Scientist: The target is a bacterial thioredoxin-like fold domain-containing protein: MELKVLGGGCANCHKLEQLCRQVVDELGFQASVELVTDIKEIMKYGIMSTPALVVNGKVAVAGRVPDKARLTSILTSAAAE

The starting nanobody, numbered sequentially along its chain, is: AVQLQASGGGFVQPGGSLRLSCAASGFTFEKAVIGWFRQAPGKEREFVSYIEVEDGSTYYEDSVKGRFTISRDNSKNTVYLQMNSLRAEDTATYYCAAIVFDEEDGDYYAYWGQGTQVTVSS

Folding the sequences together gives this model.
């Protein structure tokens, strides 16, 4: 499972990255978590705002940091695919 | 205020050509990545192409590669999309967008223009 956090490295971007790492560790997923700051890579996703979370190549959240319960649901669903 | 003005859409037969323009203001044009997206009715908006204005680097979605060419004119703060060999599946509202880094906030800002309609039909 591949998680990418898109943004310019702002406080909310790091918060989302940290939350992703926490949930992955707590659930024991085999997953990578990467912060993507390259504007050209971010452009391809067509997001309206940052931070954004991309799960296995699909945008799951944009413009906010979800709470832990919501993030857990998103990642659990992605792992079941 | 940031403005992105898309124009040049129209009605064209399959195999025809159109050139879209995206006139930009309100940000440092040379520091932006500017691109085109499109959205057909009932479908999600999809990426078409971008240009990094500073160095002229371009990138194209596979379905348009070889048919569409993105370019810039720094003297007019304008990006162009030359669309050749148009097909019915290219029918969509085309949007230009820019991503700009704000050094004060340390974050990226996305700006979107109004759409211009491209219709490819017999």

Where do they meet?

Colleague: All structures and binding outcomes here are computer predictions, not measurements. A target helix offers hydrophobic Ile39, Ile42 and Met43 to the binder's Val33 and Ile99. Target Lys40 forms a salt bridge with binder Glu52, and target Lys44 lies against binder aromatics. CDR3 also reaches the target loops around Cys10 and from Gly46 to Thr50.

Scientist: With that design as the template, what do p.Gly106Asp, p.Asp107Tyr and p.Tyr108Arg in CDR3 do?

Colleague: Predicted affinity falls. The variant cannot be placed reliably, but Tyr108 lies against target Ile39 and Ile42, which may suit a charged arginine poorly.

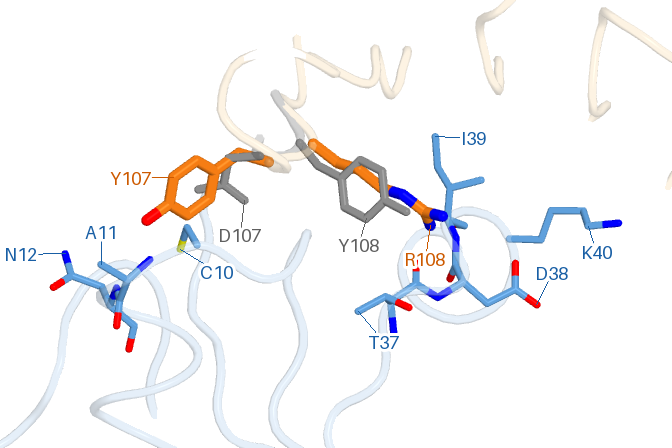
Mutations p.Tyr108Arg and p.Asp107Tyr are overlaid on the earlier pose near target Cys10 and Ile39, with old side chains gray, new ones orange and target residues blue. Dashes in these pictures mark polar contacts in a single prediction; only those that persist from model to model count as bonds in the text.

Scientist: What about p.Asp107His and p.Ala110Met, also in CDR3?

Colleague: Predicted binding is stronger, and this becomes the template. His107 trades aspartate's hydrogen bonds to target Gly8 and Thr50 for packing against Thr50 and Pro51, still touching Cys10. Where alanine meets only target Met48, Met110 adds Met43, Gly46, Ile47 and a backbone hydrogen bond with Met48. Better filling may help, though neither mutation is isolated.

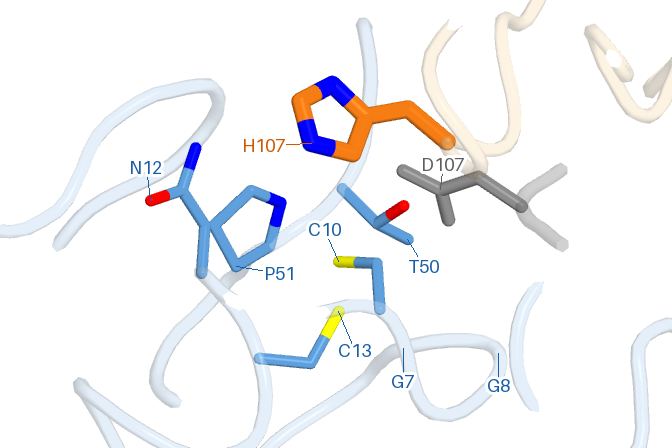
Mutation p.Asp107His is shown near target Cys10, Thr50 and Pro51.

Scientist: And p.Val33Tyr in CDR1 with p.Asp105Phe in CDR3?

Colleague: Predicted affinity falls sharply, with no dependable pose. Asp105 only grazes target Cys10, whereas Val33 nestles against target Ile39, Lys40 and Met43, where a ring may not fit.

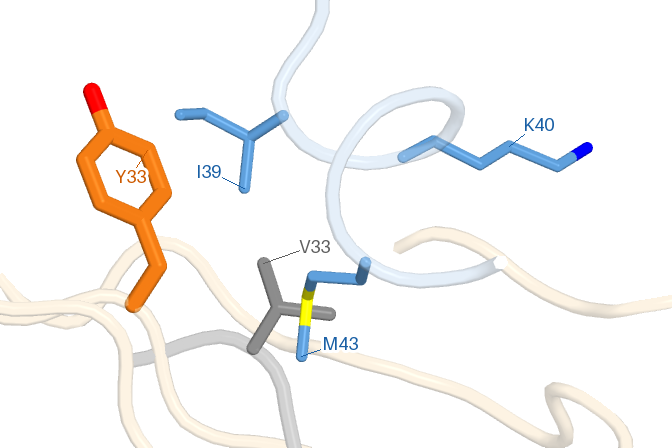
Mutation p.Val33Tyr appears with target Ile39, Lys40 and Met43.

Scientist: How do p.His107Glu and p.Met110Ala fare?

Colleague: They rank lower. The new contacts are uncertain, but alanine presumably cannot span target Met43 and Met48 as methionine does.

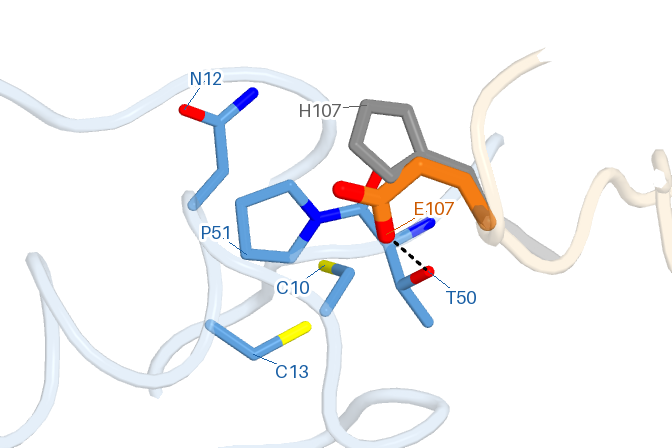
Mutation p.His107Glu appears with target Cys10 and Thr50.

Scientist: What of p.Tyr59Arg in CDR2, with p.His107Val and p.Met110Gln?

Colleague: Predicted binding is weaker, and the pose is unresolved. Arginine might repel Tyr59's partner, target Lys44, while glutamine brings polarity to a hydrophobic patch.

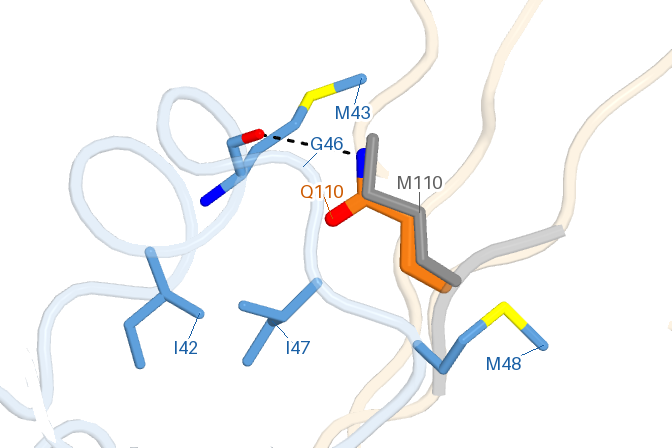
Mutation p.Met110Gln is shown with target Met43 and Met48.

Scientist: And p.Val33Ala with CDR3's p.Ile99Leu and p.Met110Leu?

Colleague: Predicted affinity is much lower. All three original residues touch target Met43. The replacements remain hydrophobic, suggesting that shape matters too, although no trustworthy pose shows how.

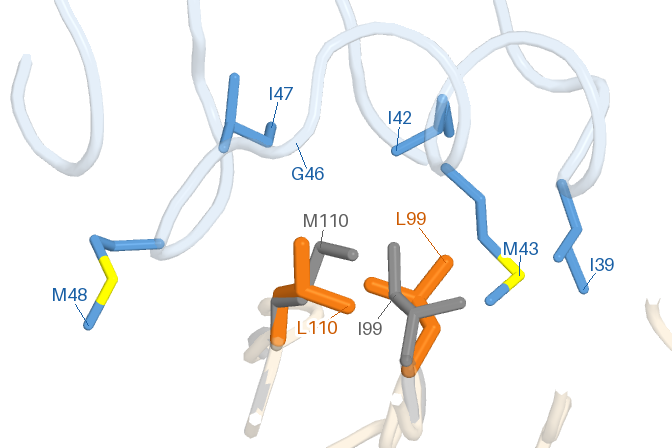
Mutations p.Met110Leu and p.Ile99Leu appear with target Ile42, Met43 and Met48.

Scientist: What happens with p.Ala97Tyr and p.Ala98Ile at the base of CDR3?

Colleague: The rank is about the same, so the template stays. Both alanines skim target Met43. Tyr97 meets target Met43 and Gly46 and hydrogen-bonds to the Ile47 backbone, while Ile98 makes no lasting contact. Losses elsewhere, including Tyr108's backbone pairing with target Thr50, may cancel the gains.

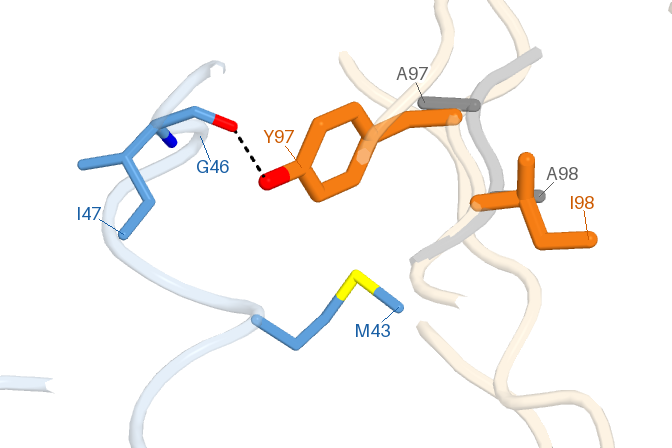
Mutations p.Ala97Tyr and p.Ala98Ile appear with target Met43, Gly46 and Ile47.

Scientist: How about p.Ala32Val in CDR1, with p.Ile99Met and p.Tyr108Met?

Colleague: Predicted affinity rises greatly, and all three join the template. Position 32 makes no consistent contact either way. Met99 retains target Ile39, Ile42 and Met43. Met108 gives up tyrosine's contacts with target Gly7, Gly8 and Thr37 but keeps Ile39, Ile42 and the hydrogen bonds with Thr50. Flexible methionines may fit the helix better, though the contacts alone do not explain the gain.

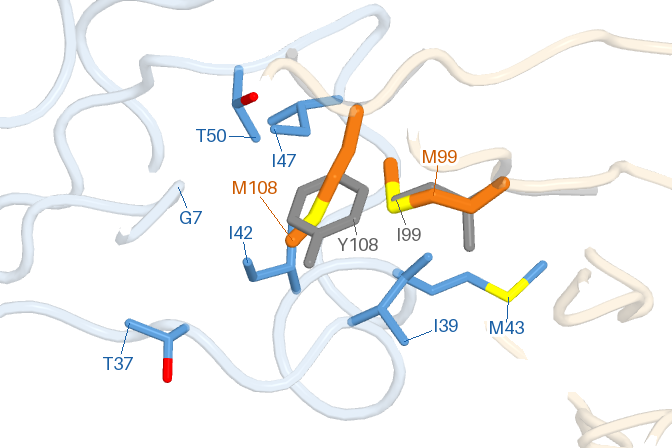
Mutations p.Tyr108Met and p.Ile99Met are shown with target Ile39, Ile42 and Thr50.

Scientist: From there, what do p.Met99Leu and p.His107Glu do?

Colleague: They are predicted to weaken binding. Leu99 touches the same helix residues, and Glu107 adds a hydrogen bond to target Thr50. Stripping water from a carboxylate may cost more than that bond repays.

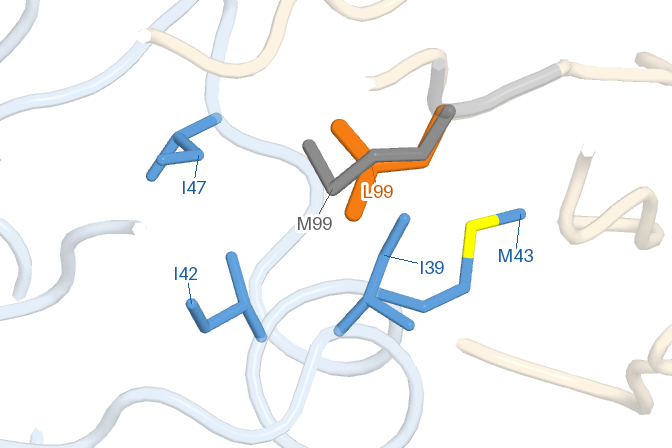
Mutation p.Met99Leu appears with target Ile39, Ile42 and Met43.

Scientist: And p.Val33Trp, p.Tyr59Gln and CDR3's p.Tyr109Gln?

Colleague: That variant ranks far lower and has no reliable placement. Tryptophan may crowd valine's spot beside target Ile39 and Met43, and the rings touching target Lys44 and Ser49 are gone.

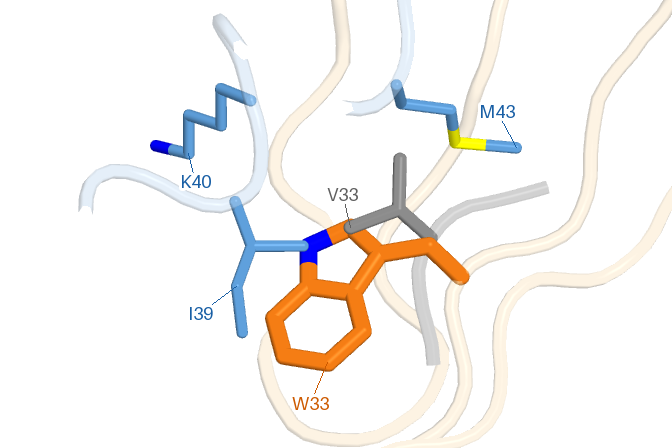
Mutation p.Val33Trp appears with target Ile39, Lys40 and Met43.

Scientist: What about p.Ala98Thr, p.Asp105Tyr and p.Gly106Arg in CDR3?

Colleague: Predicted affinity is lower. Positions 98 and 105 stay peripheral. Arg106 gains a hydrogen bond to the target's Gly8 backbone and firmer contact with Cys10. However, binder Val33 loses target Ile39 and framework Phe37 loses target Met43, which may matter more.

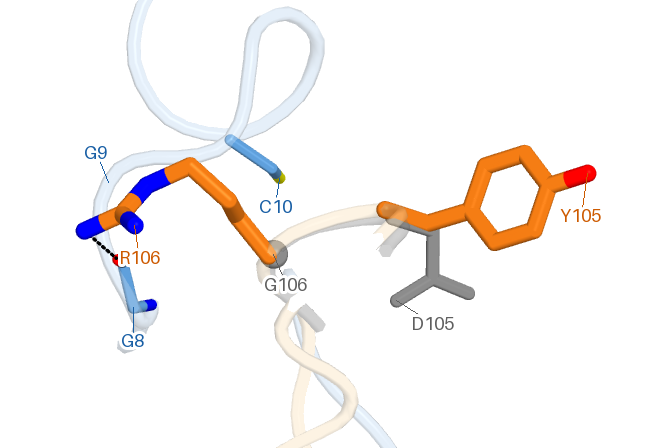
Mutations p.Gly106Arg and p.Asp105Tyr are shown with target Gly8, Gly9 and Cys10.

Scientist: And CDR2's p.Val53Trp with p.His107Glu and p.Met108Tyr?

Colleague: Predicted binding weakens. Neither residue at 53 engages the target. Glu107 adds a hydrogen bond to target Thr50 and Tyr108 one to the target's Thr37 backbone, so extra polar contacts need not improve a design.

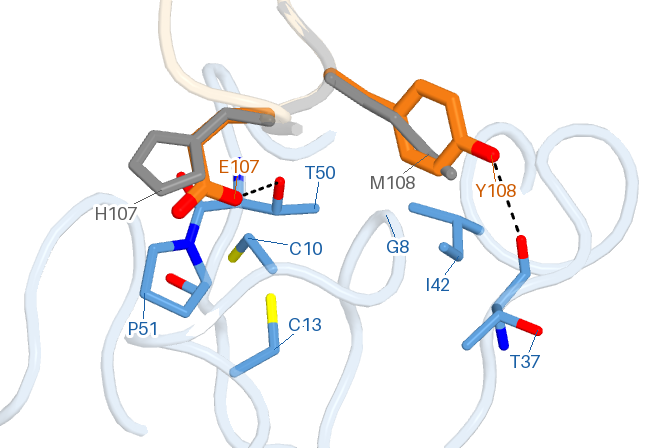
Mutations p.Met108Tyr and p.His107Glu appear with target Cys10, Thr37 and Thr50.

Scientist: How does p.His107Asp with p.Met108Tyr compare?

Colleague: It ranks lower than the template. These starting residues regain their hydrogen bonds to target Thr50 and Thr37, respectively. Burying the charge or fitting the rigid ring could carry a cost.

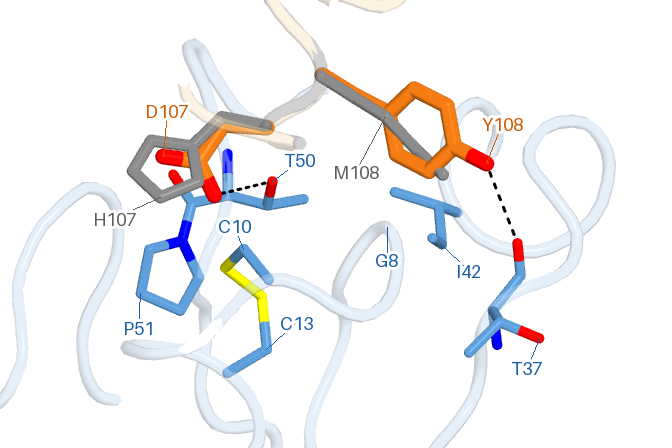
Mutations p.Met108Tyr and p.His107Asp appear with target Thr37, Ile42 and Thr50.

Scientist: And p.Met108Tyr with p.Met110Leu?

Colleague: Predicted affinity falls steeply. Both keep their backbone bonds, while Tyr108 adds target Gly8 and Leu110 adds target Ile47. The contacts leave this unexplained, though branched leucine may fit less well than methionine.

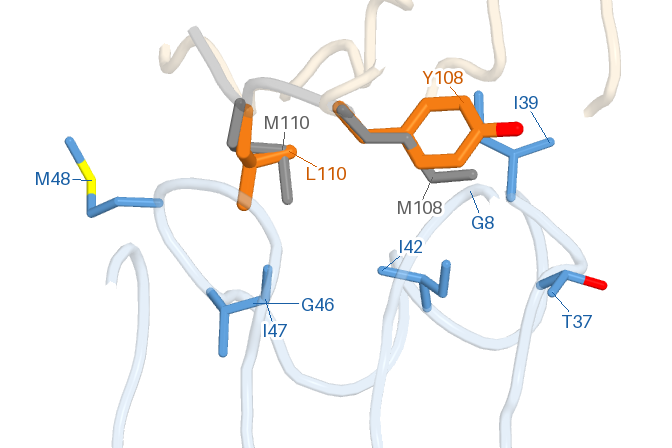
Mutations p.Met108Tyr and p.Met110Leu are shown with target Ile39, Ile47 and Met48.

Scientist: What of p.Val33Ala, CDR3's p.Phe101Tyr and p.Met110Leu?

Colleague: Predicted binding is much weaker. Ala33 scarcely reaches valine's partners, target Ile39 and Met43, and position 101 stays marginal. Leu110 again adds target Ile47, but framework Trp112 loses target Gly46. Looser packing is a plausible cause.

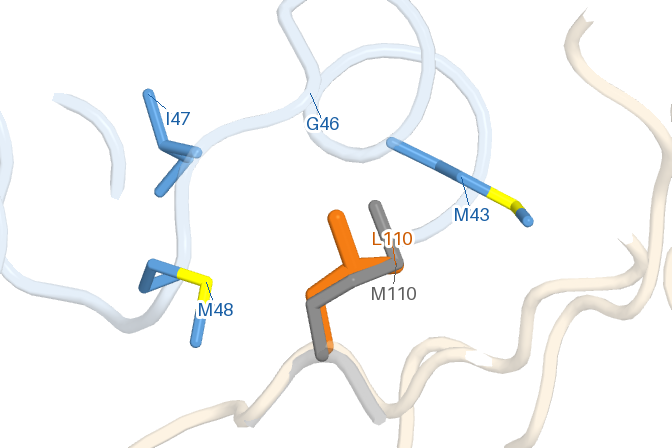
Mutation p.Met110Leu appears with target Met43, Gly46, Ile47 and Met48.

Scientist: In CDR2, what do p.Glu52Ile and p.Tyr59His do?

Colleague: They lower predicted affinity. Ile52 still touches target Lys40 but cannot form the salt bridge. His59 adds a hydrogen bond to target Lys44, apparently without compensating.

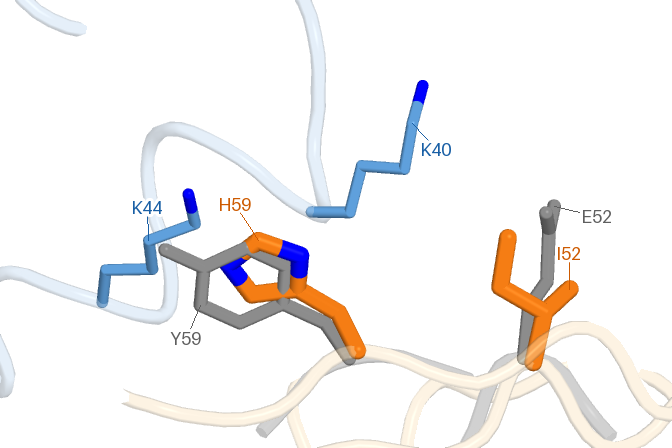
Mutations p.Glu52Ile and p.Tyr59His appear with target Lys40 and Lys44.

Scientist: How about p.Met108Trp and p.Met110Asn?

Colleague: The pair ranks far lower. Trp108 and binder Met99 both lose target Ile42. Asn110 hydrogen-bonds to the target's Ile47 backbone but gives up Met43 and Gly46. Backbone pairing survives, which points to lost hydrophobic packing.

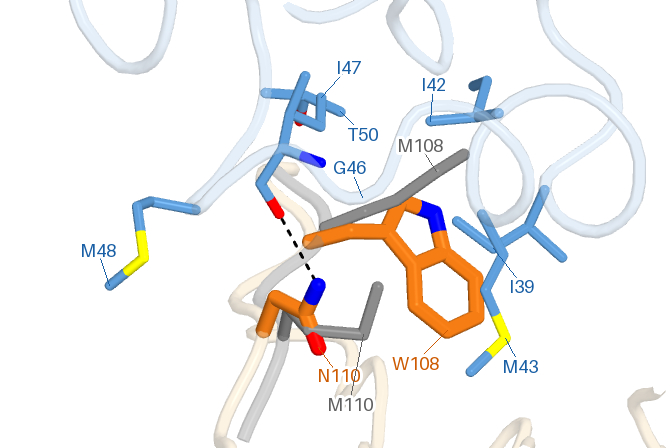
Mutations p.Met108Trp and p.Met110Asn are shown with target Ile42, Met43 and Ile47.

Scientist: And a round with p.Tyr59Phe and p.His107Asp?

Colleague: Predicted affinity falls. Phe59 stays against target Lys44, but binder Tyr50 loses that contact. Asp107 keeps target Cys10 and adds a hydrogen bond to Thr50, perhaps again paying to shed water.

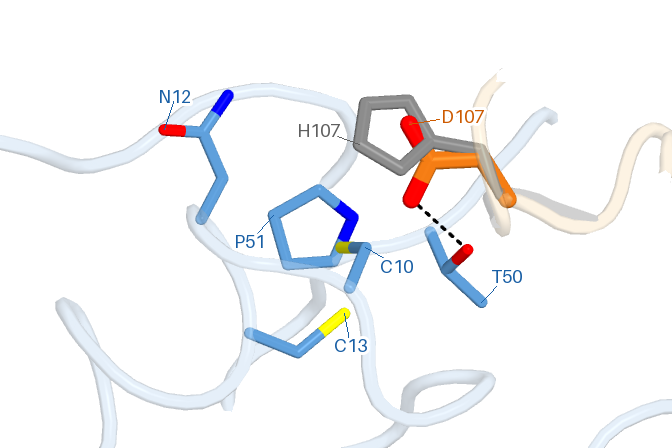
Mutation p.His107Asp appears with target Cys10 and Thr50.

Scientist: Which design ranks highest overall?

Colleague: The template from round eight, carrying p.Ala32Val, p.Ile99Met, p.Asp107His, p.Tyr108Met and p.Ala110Met. Its predicted binding is far stronger than the starting design's, and its interface is modelled with moderate confidence. Its sequence is: AVQLQASGGGFVQPGGSLRLSCAASGFTFEKVVIGWFRQAPGKEREFVSYIEVEDGSTYYEDSVKGRFTISRDNSKNTVYLQMNSLRAEDTATYYCAAMVFDEEDGHMYMYWGQGTQVTVSS

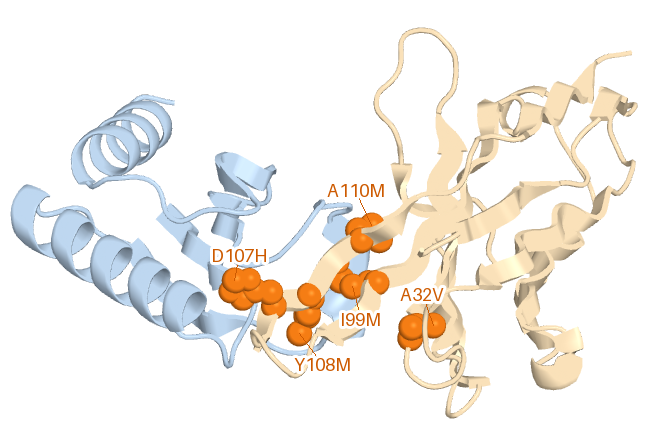
The final complex shows the target in pale blue and the binder in pale orange, with changed side chains as orange spheres.

Scientist: So what does this target want from a binder?

Colleague: The predictions favor flexible hydrophobic side chains, here methionines at binder positions 99, 108 and 110, covering target Ile39, Ile42, Met43 and Met48 while the CDR3 backbone pairs with target Met48 and Thr50. They also favor valine at 33 against the helix, histidine at 107 beside target Cys10, glutamate at 52 opposite target Lys40, and tyrosine at 59 along target Lys44.

They disfavor large rings or alanine at 33, acids at 107, aromatics or arginine at 108, and short, branched or polar residues at 110. Every round combines mutations, so these preferences are inferences, but well-fitted packing appears to count for more than added hydrogen bonds.